User: The target is flavin reductase from Actinomycetota.

Target sequence: MIEHGPVLPVWLCAGCAAPWPCATRRHELLQEYVASPIALALYMGSYYVSASQDMSWAPAGTLHRRFLGWLR

Starting antibody Fv, numbered sequentially along each chain: VH: QVQLVQSGAEVKKPGASVKVSCKASGYISIWTLFNWMRQAPGQGLEWMGWINRYNLKTTYADKFQGRVTFTLDTSISTAYMELSRLRSDDTAVYYCARLDIASDTAAFDYWGQGTLVTVSS VL: DVVMTQSPLSLPVTLGQPASISCRSSQSFLEEYDFDFLHWYLQKPGQSPQLLIYLVSNRASGVPDRFSGSGSGTDFTLKISRVEAEDVGVYYCMQMPGSLYTFGQGTKLEIK

This is the structural model for those sequences.
């Protein structure tokens, strides 16, 4: 079970209550995917699509930066 | 509705410890953070940290790191805050408050009544 | 570490007149989270604090529509369109950056 997973509908982290993906989760994912950054982008892309459906009021650029902007 | 009822006032000497309880009644989801704040006489609110009901992990404000411990007994829905090595400037009203991370507010929506802790020689 | 600075710290207001309280954060979290987790609490005399405004501009349950919040990034404002006697108390802003929470110093609203 991922301890720093998202809790809907505002997508806060279950472990720390920060906006998901939290700093801890970003670090975990960057380390887990150090050899495969394209796989991380695909992984985060699936969450971005799900989040855009839950937070349809948020501008697309806002959610894109939150979910994908930290990958590079 | 949710209520948070705290233990009664305490008088302590410098160097002692104090343990304040916060009993929740009503529905408390697994996504609840029990937060602790304090307010010295005539002063503002100061956040001390939280304990996560889901995983029992804690976050402490830097000022209190090393002196404060939060615990939670989920069987009786009661959170505890223990502050050690008390000094006179720890005299304050201590509050617990709930943040349910599954809610749409992301805020402290229910507060305890406060517990006065007085530290004097 | 984030510092929340409120102004004014003391706010005497004539009944029926508007009031405005400023809250400034030392750090913006829009670049990291692109969202402002800023709340306002009211502590009436002799009471525990209560949630007044959440997520910048949303009124908590039971809060009259004369209260409104606005702002973004580092600058946030709470407004009361017409102050009533029951509005007396100390107003706190709070920001929730990451897992750390920080209160402003408080603004004491009084009827003069």
């Amino acid at each position: 079970m991922i301890e720093h997973g998202p809790v809907l509908p505002v997508w806060l982290c279950a472990g720390c209550a920060a906006p998901w993906p939290c700093a801890t989760r970003r670090h975990e994912l960057l380390q887990e995917y150090v050899a495969s950054p394209i796989a991380l982008a695909l992984y985060m892309g699936s969450y971005y699509v799900s989040a855009s459906q839950d937070m349809s009021w948020a501008p697309a650029g806002t959610l894109h930066r939150r979910f994908l902007g930290w990958l590079r | 509705q949710v209520q948070l009822v705290q233990s009664g006032a305490e008088v302590k000497k410098p160097g002692a410890s104090v343990k304040v309880s916060c009993k929740a009644s009503g529905y408390i989801s697994i996504w609840t953070l029990f937060n602790w704040m304090r307010q010295a006489p005539g002063q503002g609110l100061e956040w001390m940290g939280w304990i996560n009901r889901y995983n029992l992990k804690t976050t402490y404000a830097d000022k209190f790191q090393g002196r404060v411990t939060f615990t939670l007994d989920t069987s009786i829905s009661t959170a505890y805050m223990e502050l050690s090595r008390l000094r006179s400037d720890d005299t304050a009203v201590y509050y617990c408050a709930r943040l349910d991370i599954a809610s749409d507010t992301a805020a402290f929506d229910y507060w305890g009544q406060g517990t006065l802790v007085t530290v004097s020689s | 570490d984030v510092v929340m600075t409120q102004s004014p710290l003391s706010l005497p207001v004539t009944l029926g007149q508007p009031a405005s309280i400023s809250c400034r954060s030392s750090q913006s979290f829009l670049e990291e989270y692109d969202f402002d987790f800023l709340h306002w609490y009211l502590q009436k005399p002799g009471q525990s604090p209560q949630l007044l405004i959440y997520l910048v501009s949303n009124r908590a349950s039971g809060v009259p529509d004369r209260f409104s919040g606005s702002g973004s990034g580092t600058d946030f404002t709470l407004k009361i369109s017409r102050v009533e006697a029951e509005d007396v108390g100390v107003y706190y802003c709070m920001q929730m950056p990451g897992s750390l929470y920080t209160f402003g110093q408080g603004t004491k609203l009084e009827i003069k």

Reply: All structures and binding effects here are computed predictions, not measurements.

User: Heavy-chain Ala102 grazes target Val7, Leu8 and Pro9. Does Ala102→Tyr reduce the binder's affinity?

Reply: Yes, predicted affinity decreases, so the starting design remains the current lead. The mutant has no reliable pose from which to read contacts, but a tyrosine ring may be too large for the space alanine occupies.

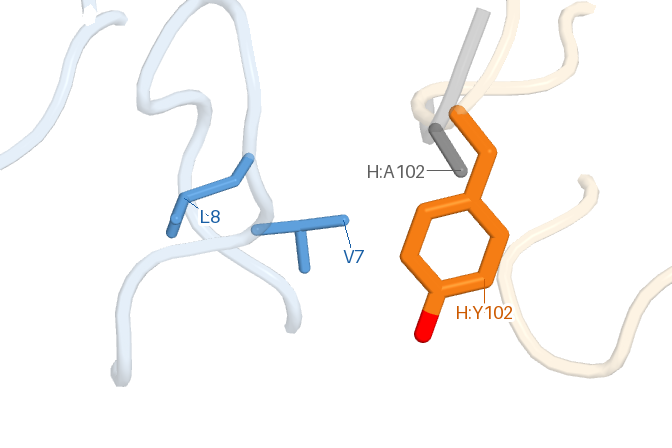
Heavy-chain Ala102→Tyr laid onto the earlier pose near target Val7 and Leu8, with the old side chain gray, the new one orange and target residues blue. In every panel, a dashed line is a polar contact in that particular model; some don't hold up in repeat predictions, and the text doesn't count them.

User: Light-chain Met96 has no consistent target contact, and Gly98 brushes target Ala17 and Ala18. Is binding preserved, improved or reduced following Met96→Val + Gly98→Tyr?

Reply: Reduced, in the prediction, and both mutations are dropped. This mutant cannot be placed with confidence either. Tyrosine might crowd the target loop, though the effects of the two changes cannot be separated.

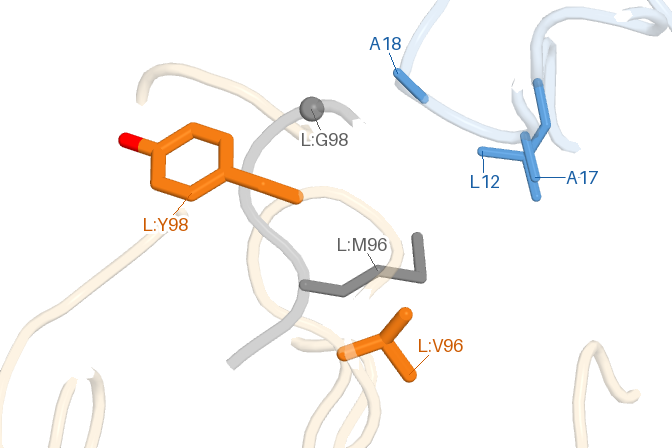
Light-chain Met96→Val + Gly98→Tyr, with target Leu12, Ala17 and Ala18.

User: Heavy-chain Asp104 just reaches target Val10. What is your best estimate of whether Asp104→Pro strengthens, weakens or preserves binding?

Reply: It strengthens binding, by this computed estimate, and the mutant becomes the current lead. Proline rests lightly against target Pro9 and Val10. Such faint contact explains little, but removing a charge beside nonpolar residues and stiffening CDR-H3 could both help.

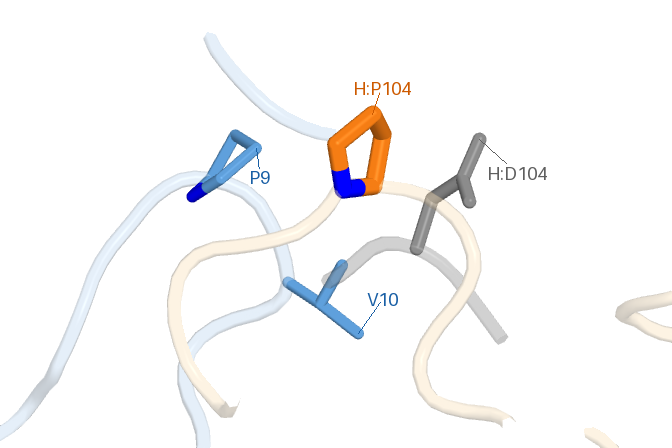
Heavy-chain Asp104→Pro, with target Pro9 and Val10.

User: Light-chain Phe35 lies against target Trp57. I'd welcome your opinion on whether Phe35→Tyr pushes affinity up or down.

Reply: Neither direction, the prediction suggests, so phenylalanine stays. Tyrosine gives up that packing and only skims target Arg66. The contacts do not show why this exchange comes out even.

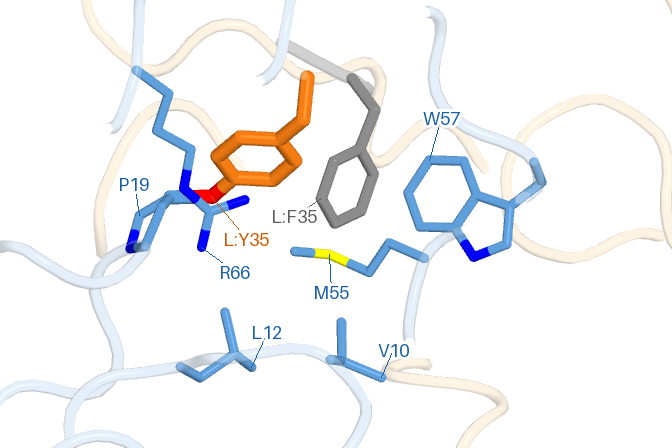
Light-chain Phe35→Tyr, with target residues including Met55, Trp57 and Arg66.

User: In the current lead, light-chain Asp34 sits against Thr62, Leu63 and Arg66 of a target helix. What's the likely effect of Asp34→Gly?

Reply: A predicted gain in binding, making this mutant the current lead. Gly34 hydrogen-bonds to target Thr62 through its own backbone. With no side chain and more freedom to bend, glycine probably lets CDR-L1 bring its main chain up to the helix.

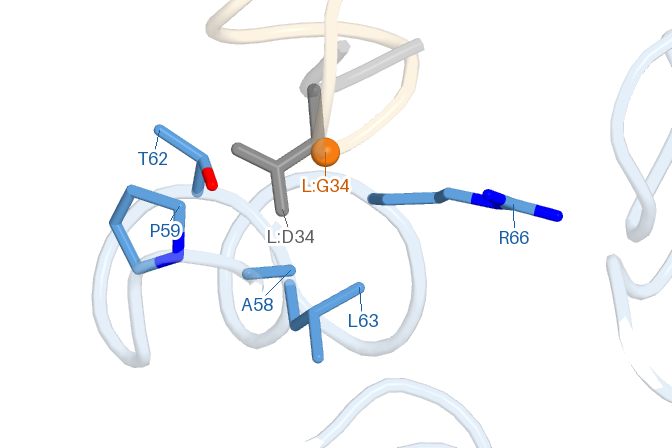
Light-chain Asp34→Gly, with target residues including Thr62, Leu63 and Arg66.

User: Heavy-chain Asn52, in CDR-H2, hydrogen-bonds to the backbone of target Ala14 and Gly15. What does Asn52→His do to binding?

Reply: Nothing notable; modelled binding holds steady, and asparagine is retained. Histidine keeps the bond to target Ala14 but not Gly15, and heavy-chain Tyr54 loses its packing against target Ala14. Like asparagine, histidine can donate a hydrogen bond, which may make it an adequate substitute.

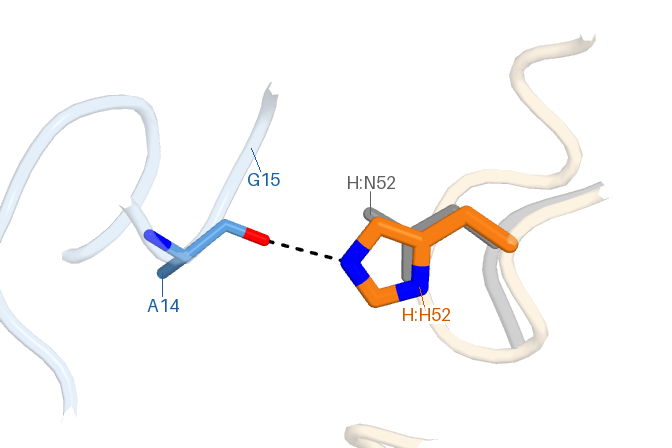
Heavy-chain Asn52→His, with target Ala14 and Gly15.

User: Heavy-chain Ala102 still lightly contacts target Val7, Leu8 and Pro9. Does Ala102→Met reduce affinity?

Reply: Yes, predicted affinity falls sharply, and alanine stays. No dependable pose emerges. Since flexible methionine and aromatic tyrosine both do worse, the likeliest reading is that this position has room only for a small side chain.

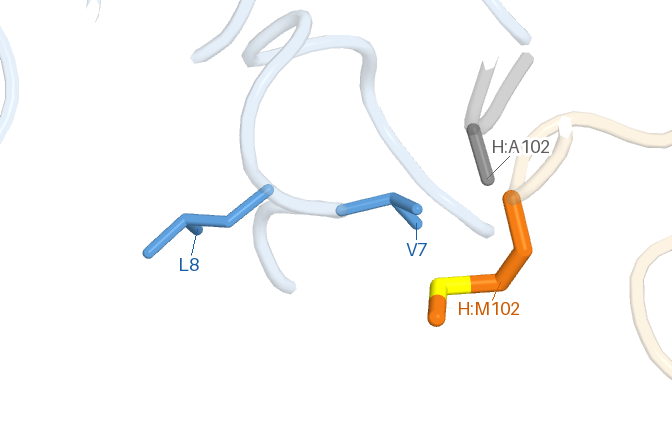
Heavy-chain Ala102→Met, with target Val7 and Leu8.

User: With Gly34 beside it, light-chain Phe35 now rests on target Val10 and Met55. Is binding preserved, improved or reduced following Phe35→Tyr in this setting?

Reply: Preserved, as modelled, and the current lead is unchanged. Tyrosine settles against target Trp57 and Ala58 instead. It seems to trade one nonpolar patch for a comparable one, with no evident benefit from its hydroxyl.

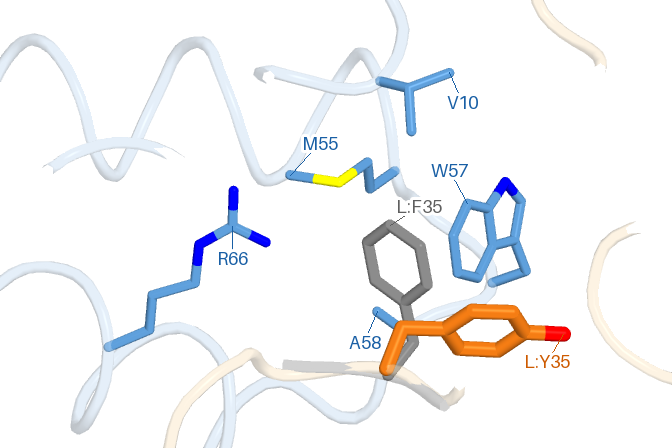
Light-chain Phe35→Tyr, with target residues including Val10, Met55, Trp57 and Ala58.

User: Heavy-chain Ile101, in CDR-H3, nestles among target Val7, Leu12 and Ala17. In your opinion, does Ile101→Leu push affinity up or down?

Reply: Up, according to the prediction, and this becomes the current lead. Leucine keeps those contacts and adds target Ala14. The two side chains are equal in size and similarly hydrophobic, so branching farther from the backbone probably gives a better fit to this patch.

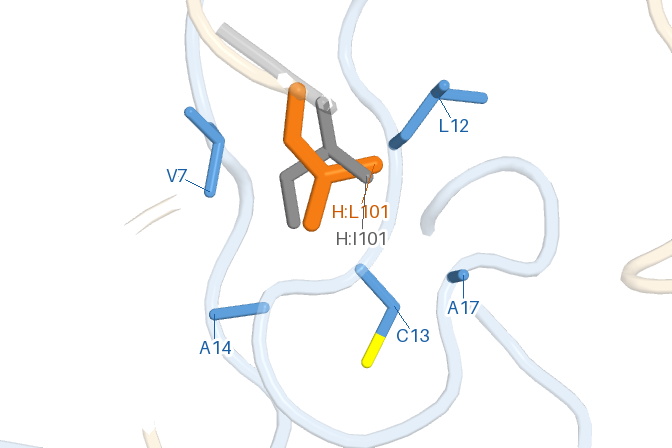
Heavy-chain Ile101→Leu, with target Val7, Leu12, Cys13, Ala14 and Ala17.

User: Heavy-chain Asn52 still bonds to the backbone of target Ala14 and Gly15. What's the likely effect of Asn52→Asp?

Reply: A large predicted loss in binding, so asparagine stays. Aspartate makes only glancing contact with those residues, and light-chain Leu55 comes away from target Trp57. Aspartate has nearly asparagine's shape, but it is charged and cannot donate a hydrogen bond. Given that histidine is tolerated, the target's backbone carbonyls probably need a donor here.

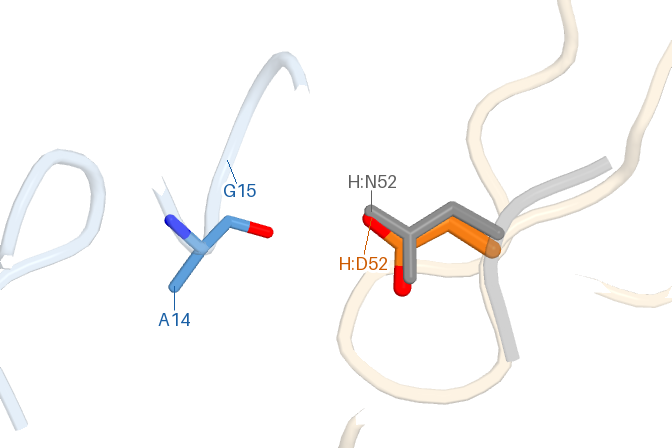
Heavy-chain Asn52→Asp, with target Ala14 and Gly15.

User: Heavy-chain Ala106 sits against target Val10. What does Ala106→Met do to binding?

Reply: It weakens predicted binding and is not kept. Methionine reaches target Leu12 as well as Val10, but light-chain Leu55 loses target Trp57. The longer side chain may gain local contact at the cost of nudging the light chain out of position.

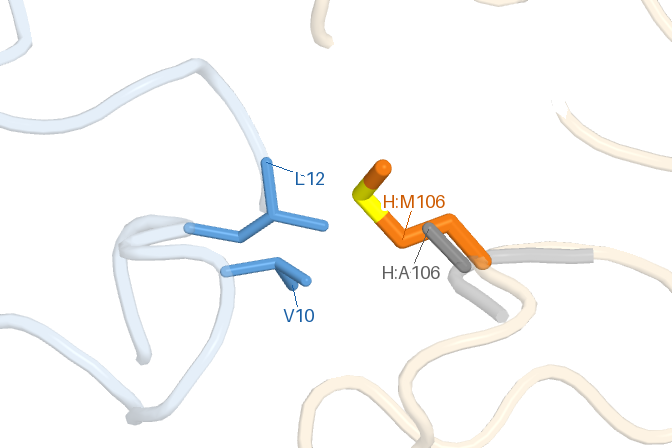
Heavy-chain Ala106→Met, with target Val10 and Leu12.

User: Light-chain Phe35 now contacts target Val10, Met55, Trp57 and Ala58, while light-chain Asn58 has no lasting target contact. Would you estimate that Phe35→Gly + Asn58→Lys strengthens, weakens or preserves binding?

Reply: Strengthens, by this prediction, and both mutations enter the current lead. Gly35 skims target Trp57, Ala58, Pro59 and Thr62, while Lys58 lies against target Trp57. Packing also appears between heavy-chain Pro104 and target Pro9, light-chain Tyr33 and target Leu12, and light-chain Phe37 and target Met55. Removing the ring may let its neighbors settle closer, and lysine's long chain suits a tryptophan face, but neither mutation can be credited alone.

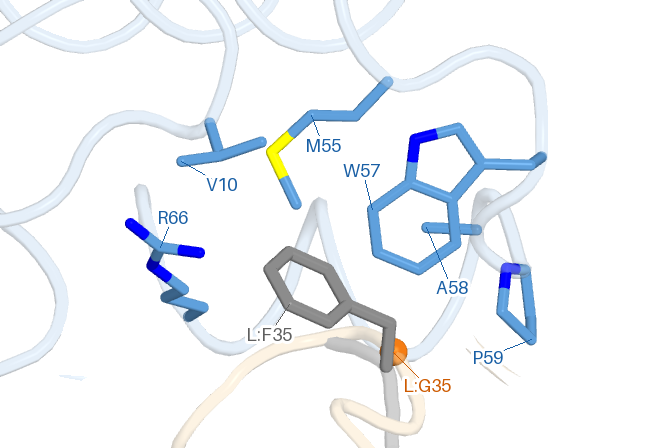
Light-chain Phe35→Gly, with target residues including Val10, Met55, Trp57 and Ala58.

User: Heavy-chain Lys57 has no stable target partner in the current lead. Do you think Lys57→Asn pushes affinity up or down?

Reply: Neither way, as computed, so lysine remains. Asparagine brushes target Glu3 and Gly15, while light-chain Tyr33 and Phe37 lose their packing with target Leu12 and Met55, respectively. The positive charge appears to contribute little here.

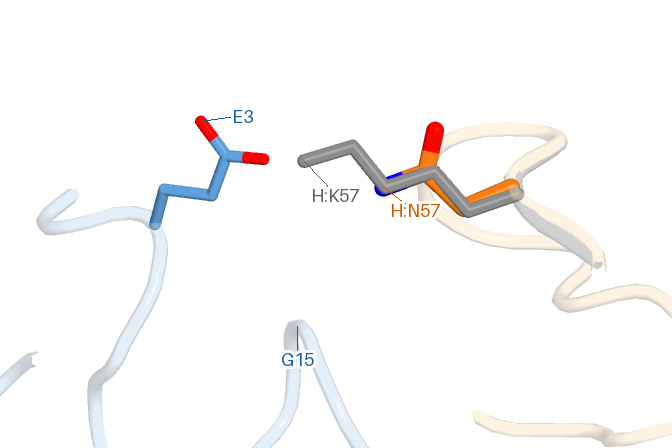
Heavy-chain Lys57→Asn, with target Glu3 and Gly15.

User: Light-chain Leu30 leans on target Pro59 and Thr62, and light-chain Leu55 on target Trp57. What's the likely effect of Leu30→Gln + Leu55→Lys?

Reply: A loss in binding is expected, and both leucines stay. Gln30 only grazes target Thr62, and Lys55 target Val10. The light chain also loses Gly34's bond to target Thr62, Phe37's contact with target Met55 and Lys58's with target Trp57. Polar replacements probably suit this largely nonpolar surface poorly, although either could be responsible.

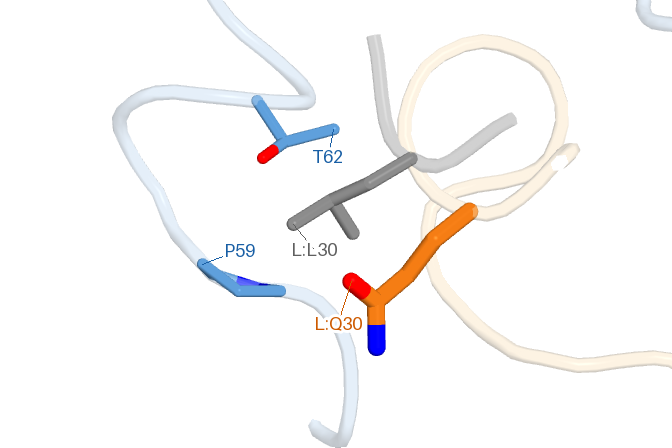
Light-chain Leu30→Gln, with target Pro59 and Thr62.

User: Heavy-chain Trp31, in CDR-H1, covers target Val7 and Ala14. Does Trp31→Ile reduce affinity?

Reply: Yes, modelled affinity decreases, so tryptophan is kept. Isoleucine holds target Val7 but misses Ala14, and heavy-chain Pro104 loses its packing against target Pro9. Hydrophobicity alone seems insufficient, since the broad ring spans more of the target loop.

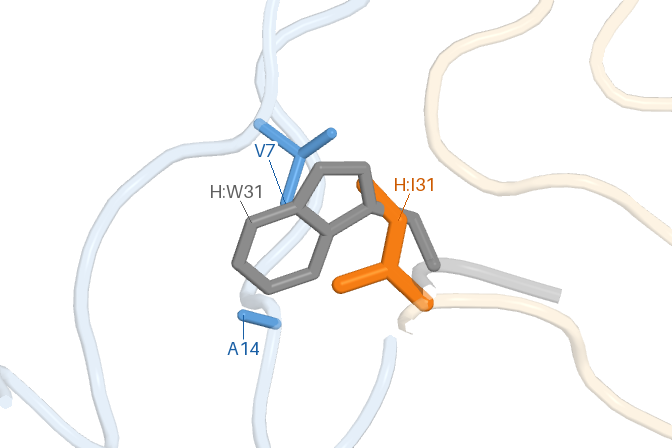
Heavy-chain Trp31→Ile, with target Val7 and Ala14.

User: Light-chain Gly34 bonds through its backbone to target Thr62. Is binding preserved, improved or reduced following Gly34→Lys?

Reply: Reduced, by prediction, and glycine stays. Lysine finds no steady target partner. Light-chain Leu30 leaves target Pro59, and heavy-chain Asn55 loses its hydrogen bond to target Glu3. Light-chain Glu31 switches its salt bridge from target Arg65 to Arg26, light-chain Glu32 takes up target Arg65, and heavy-chain Ala106 meets target Val10. Adding a side chain seems to rearrange CDR-L1 at a cost the new contacts do not repay.

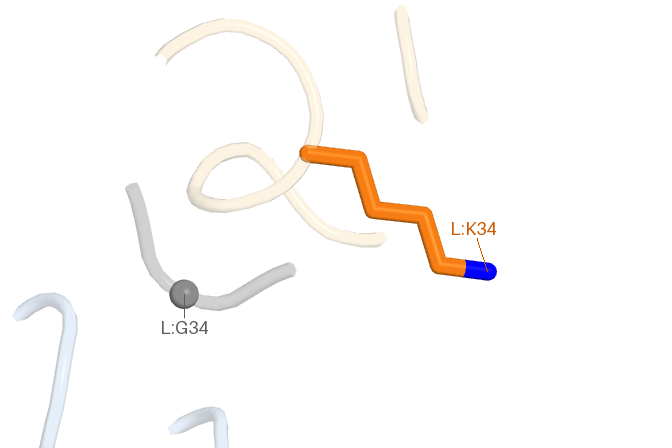
Light-chain Gly34→Lys, with the old binder laid onto the new pose and no target residue close enough to draw.

User: Starting from the same light-chain glycine and its bond to target Thr62, what does Gly34→Glu do to binding?

Reply: It greatly weakens predicted binding and is dropped. Glutamate just reaches target Pro19, and the Thr62 bond is gone. As with lysine, heavy-chain Asn55 loses target Glu3, and light-chain Leu30 and Glu31 lose target Pro59 and Arg65. New packing of heavy-chain Ala106 with target Val10 and light-chain Phe37 with target Pro19 does not compensate. Aspartate, lysine and glutamate all trail glycine, which suggests a need for space or backbone flexibility rather than a particular charge.

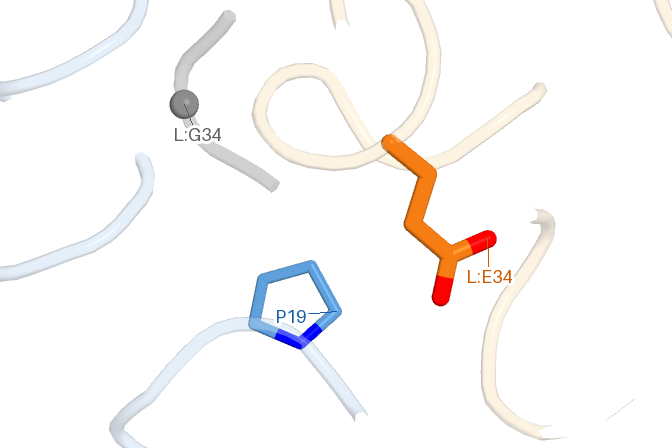
Light-chain Gly34→Glu near target Pro19, with the old binder laid onto the new pose.

User: Light-chain Leu38 makes no regular contact with the target. By your best estimate, does Leu38→Phe strengthen, weaken or preserve binding?

Reply: It preserves binding, by this computed estimate, and the current lead stands. Phenylalanine does not engage the target either, which probably explains the lack of change.

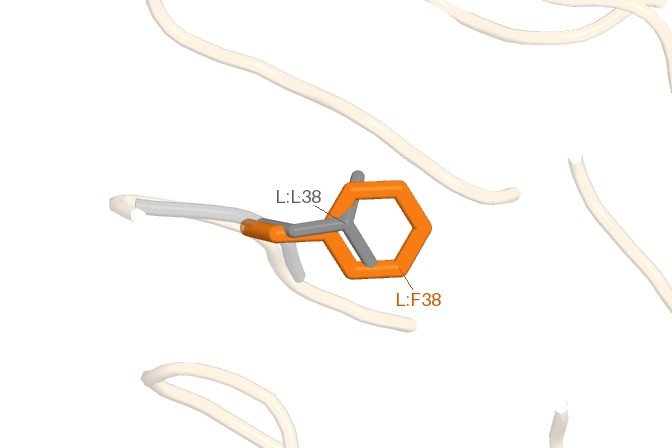
Light-chain Leu38→Phe, with no target residue close enough to draw.

User: Which design is best overall?

Reply: The one with heavy-chain Ile101→Leu + Asp104→Pro and light-chain Asp34→Gly + Phe35→Gly + Asn58→Lys. It is predicted to bind far better than the start, with a confidently modelled interface.

Its sequence: VH: QVQLVQSGAEVKKPGASVKVSCKASGYISIWTLFNWMRQAPGQGLEWMGWINRYNLKTTYADKFQGRVTFTLDTSISTAYMELSRLRSDDTAVYYCARLDLASPTAAFDYWGQGTLVTVSS VL: DVVMTQSPLSLPVTLGQPASISCRSSQSFLEEYGGDFLHWYLQKPGQSPQLLIYLVSKRASGVPDRFSGSGSGTDFTLKISRVEAEDVGVYYCMQMPGSLYTFGQGTKLEIK

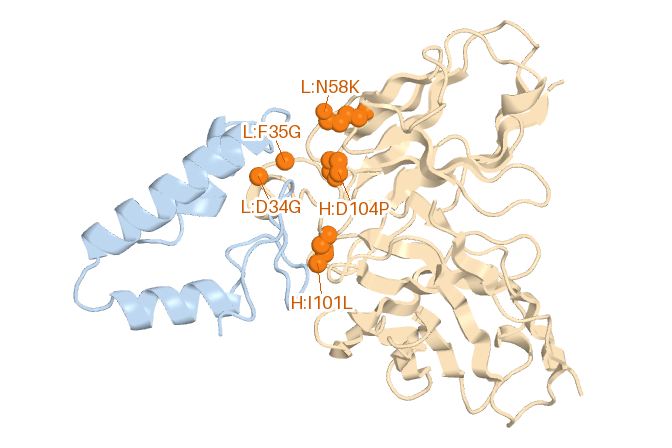
The whole final complex, with the target pale blue, the binder pale orange and side chains that differ from the start as orange spheres.

User: What does this target want from a binder?

Reply: The predictions favor well-fitted nonpolar side chains along the target loop from Val7 to Pro19. In the heavy chain, that means a broad ring at Trp31, leucine at 101 and proline at 104, with Trp50 and Tyr54 adding aromatic contact. The loop's backbone also takes hydrogen bonds from heavy-chain Asn52 and Asn55 and light-chain Ser99, and a donor at heavy-chain 52 appears especially important.

From target Met55 to Arg66, they favor a close approach by the light chain. Its Gly34 bonds to target Thr62, its Leu30 covers target Pro59, and its Glu31 pairs with target Arg65. Light-chain Phe37, Leu55 and Lys58 gather around target Trp57, though the benefit of Lys58 is seen only together with light-chain Gly35.

They disfavor bulk at heavy-chain 102 and 106, aspartate at heavy-chain 52, the smaller isoleucine at heavy-chain 31 and charged side chains at light-chain 34. In the light chain, they also argue against making Leu30 and Leu55 polar together, and against combining Val96 with Tyr98.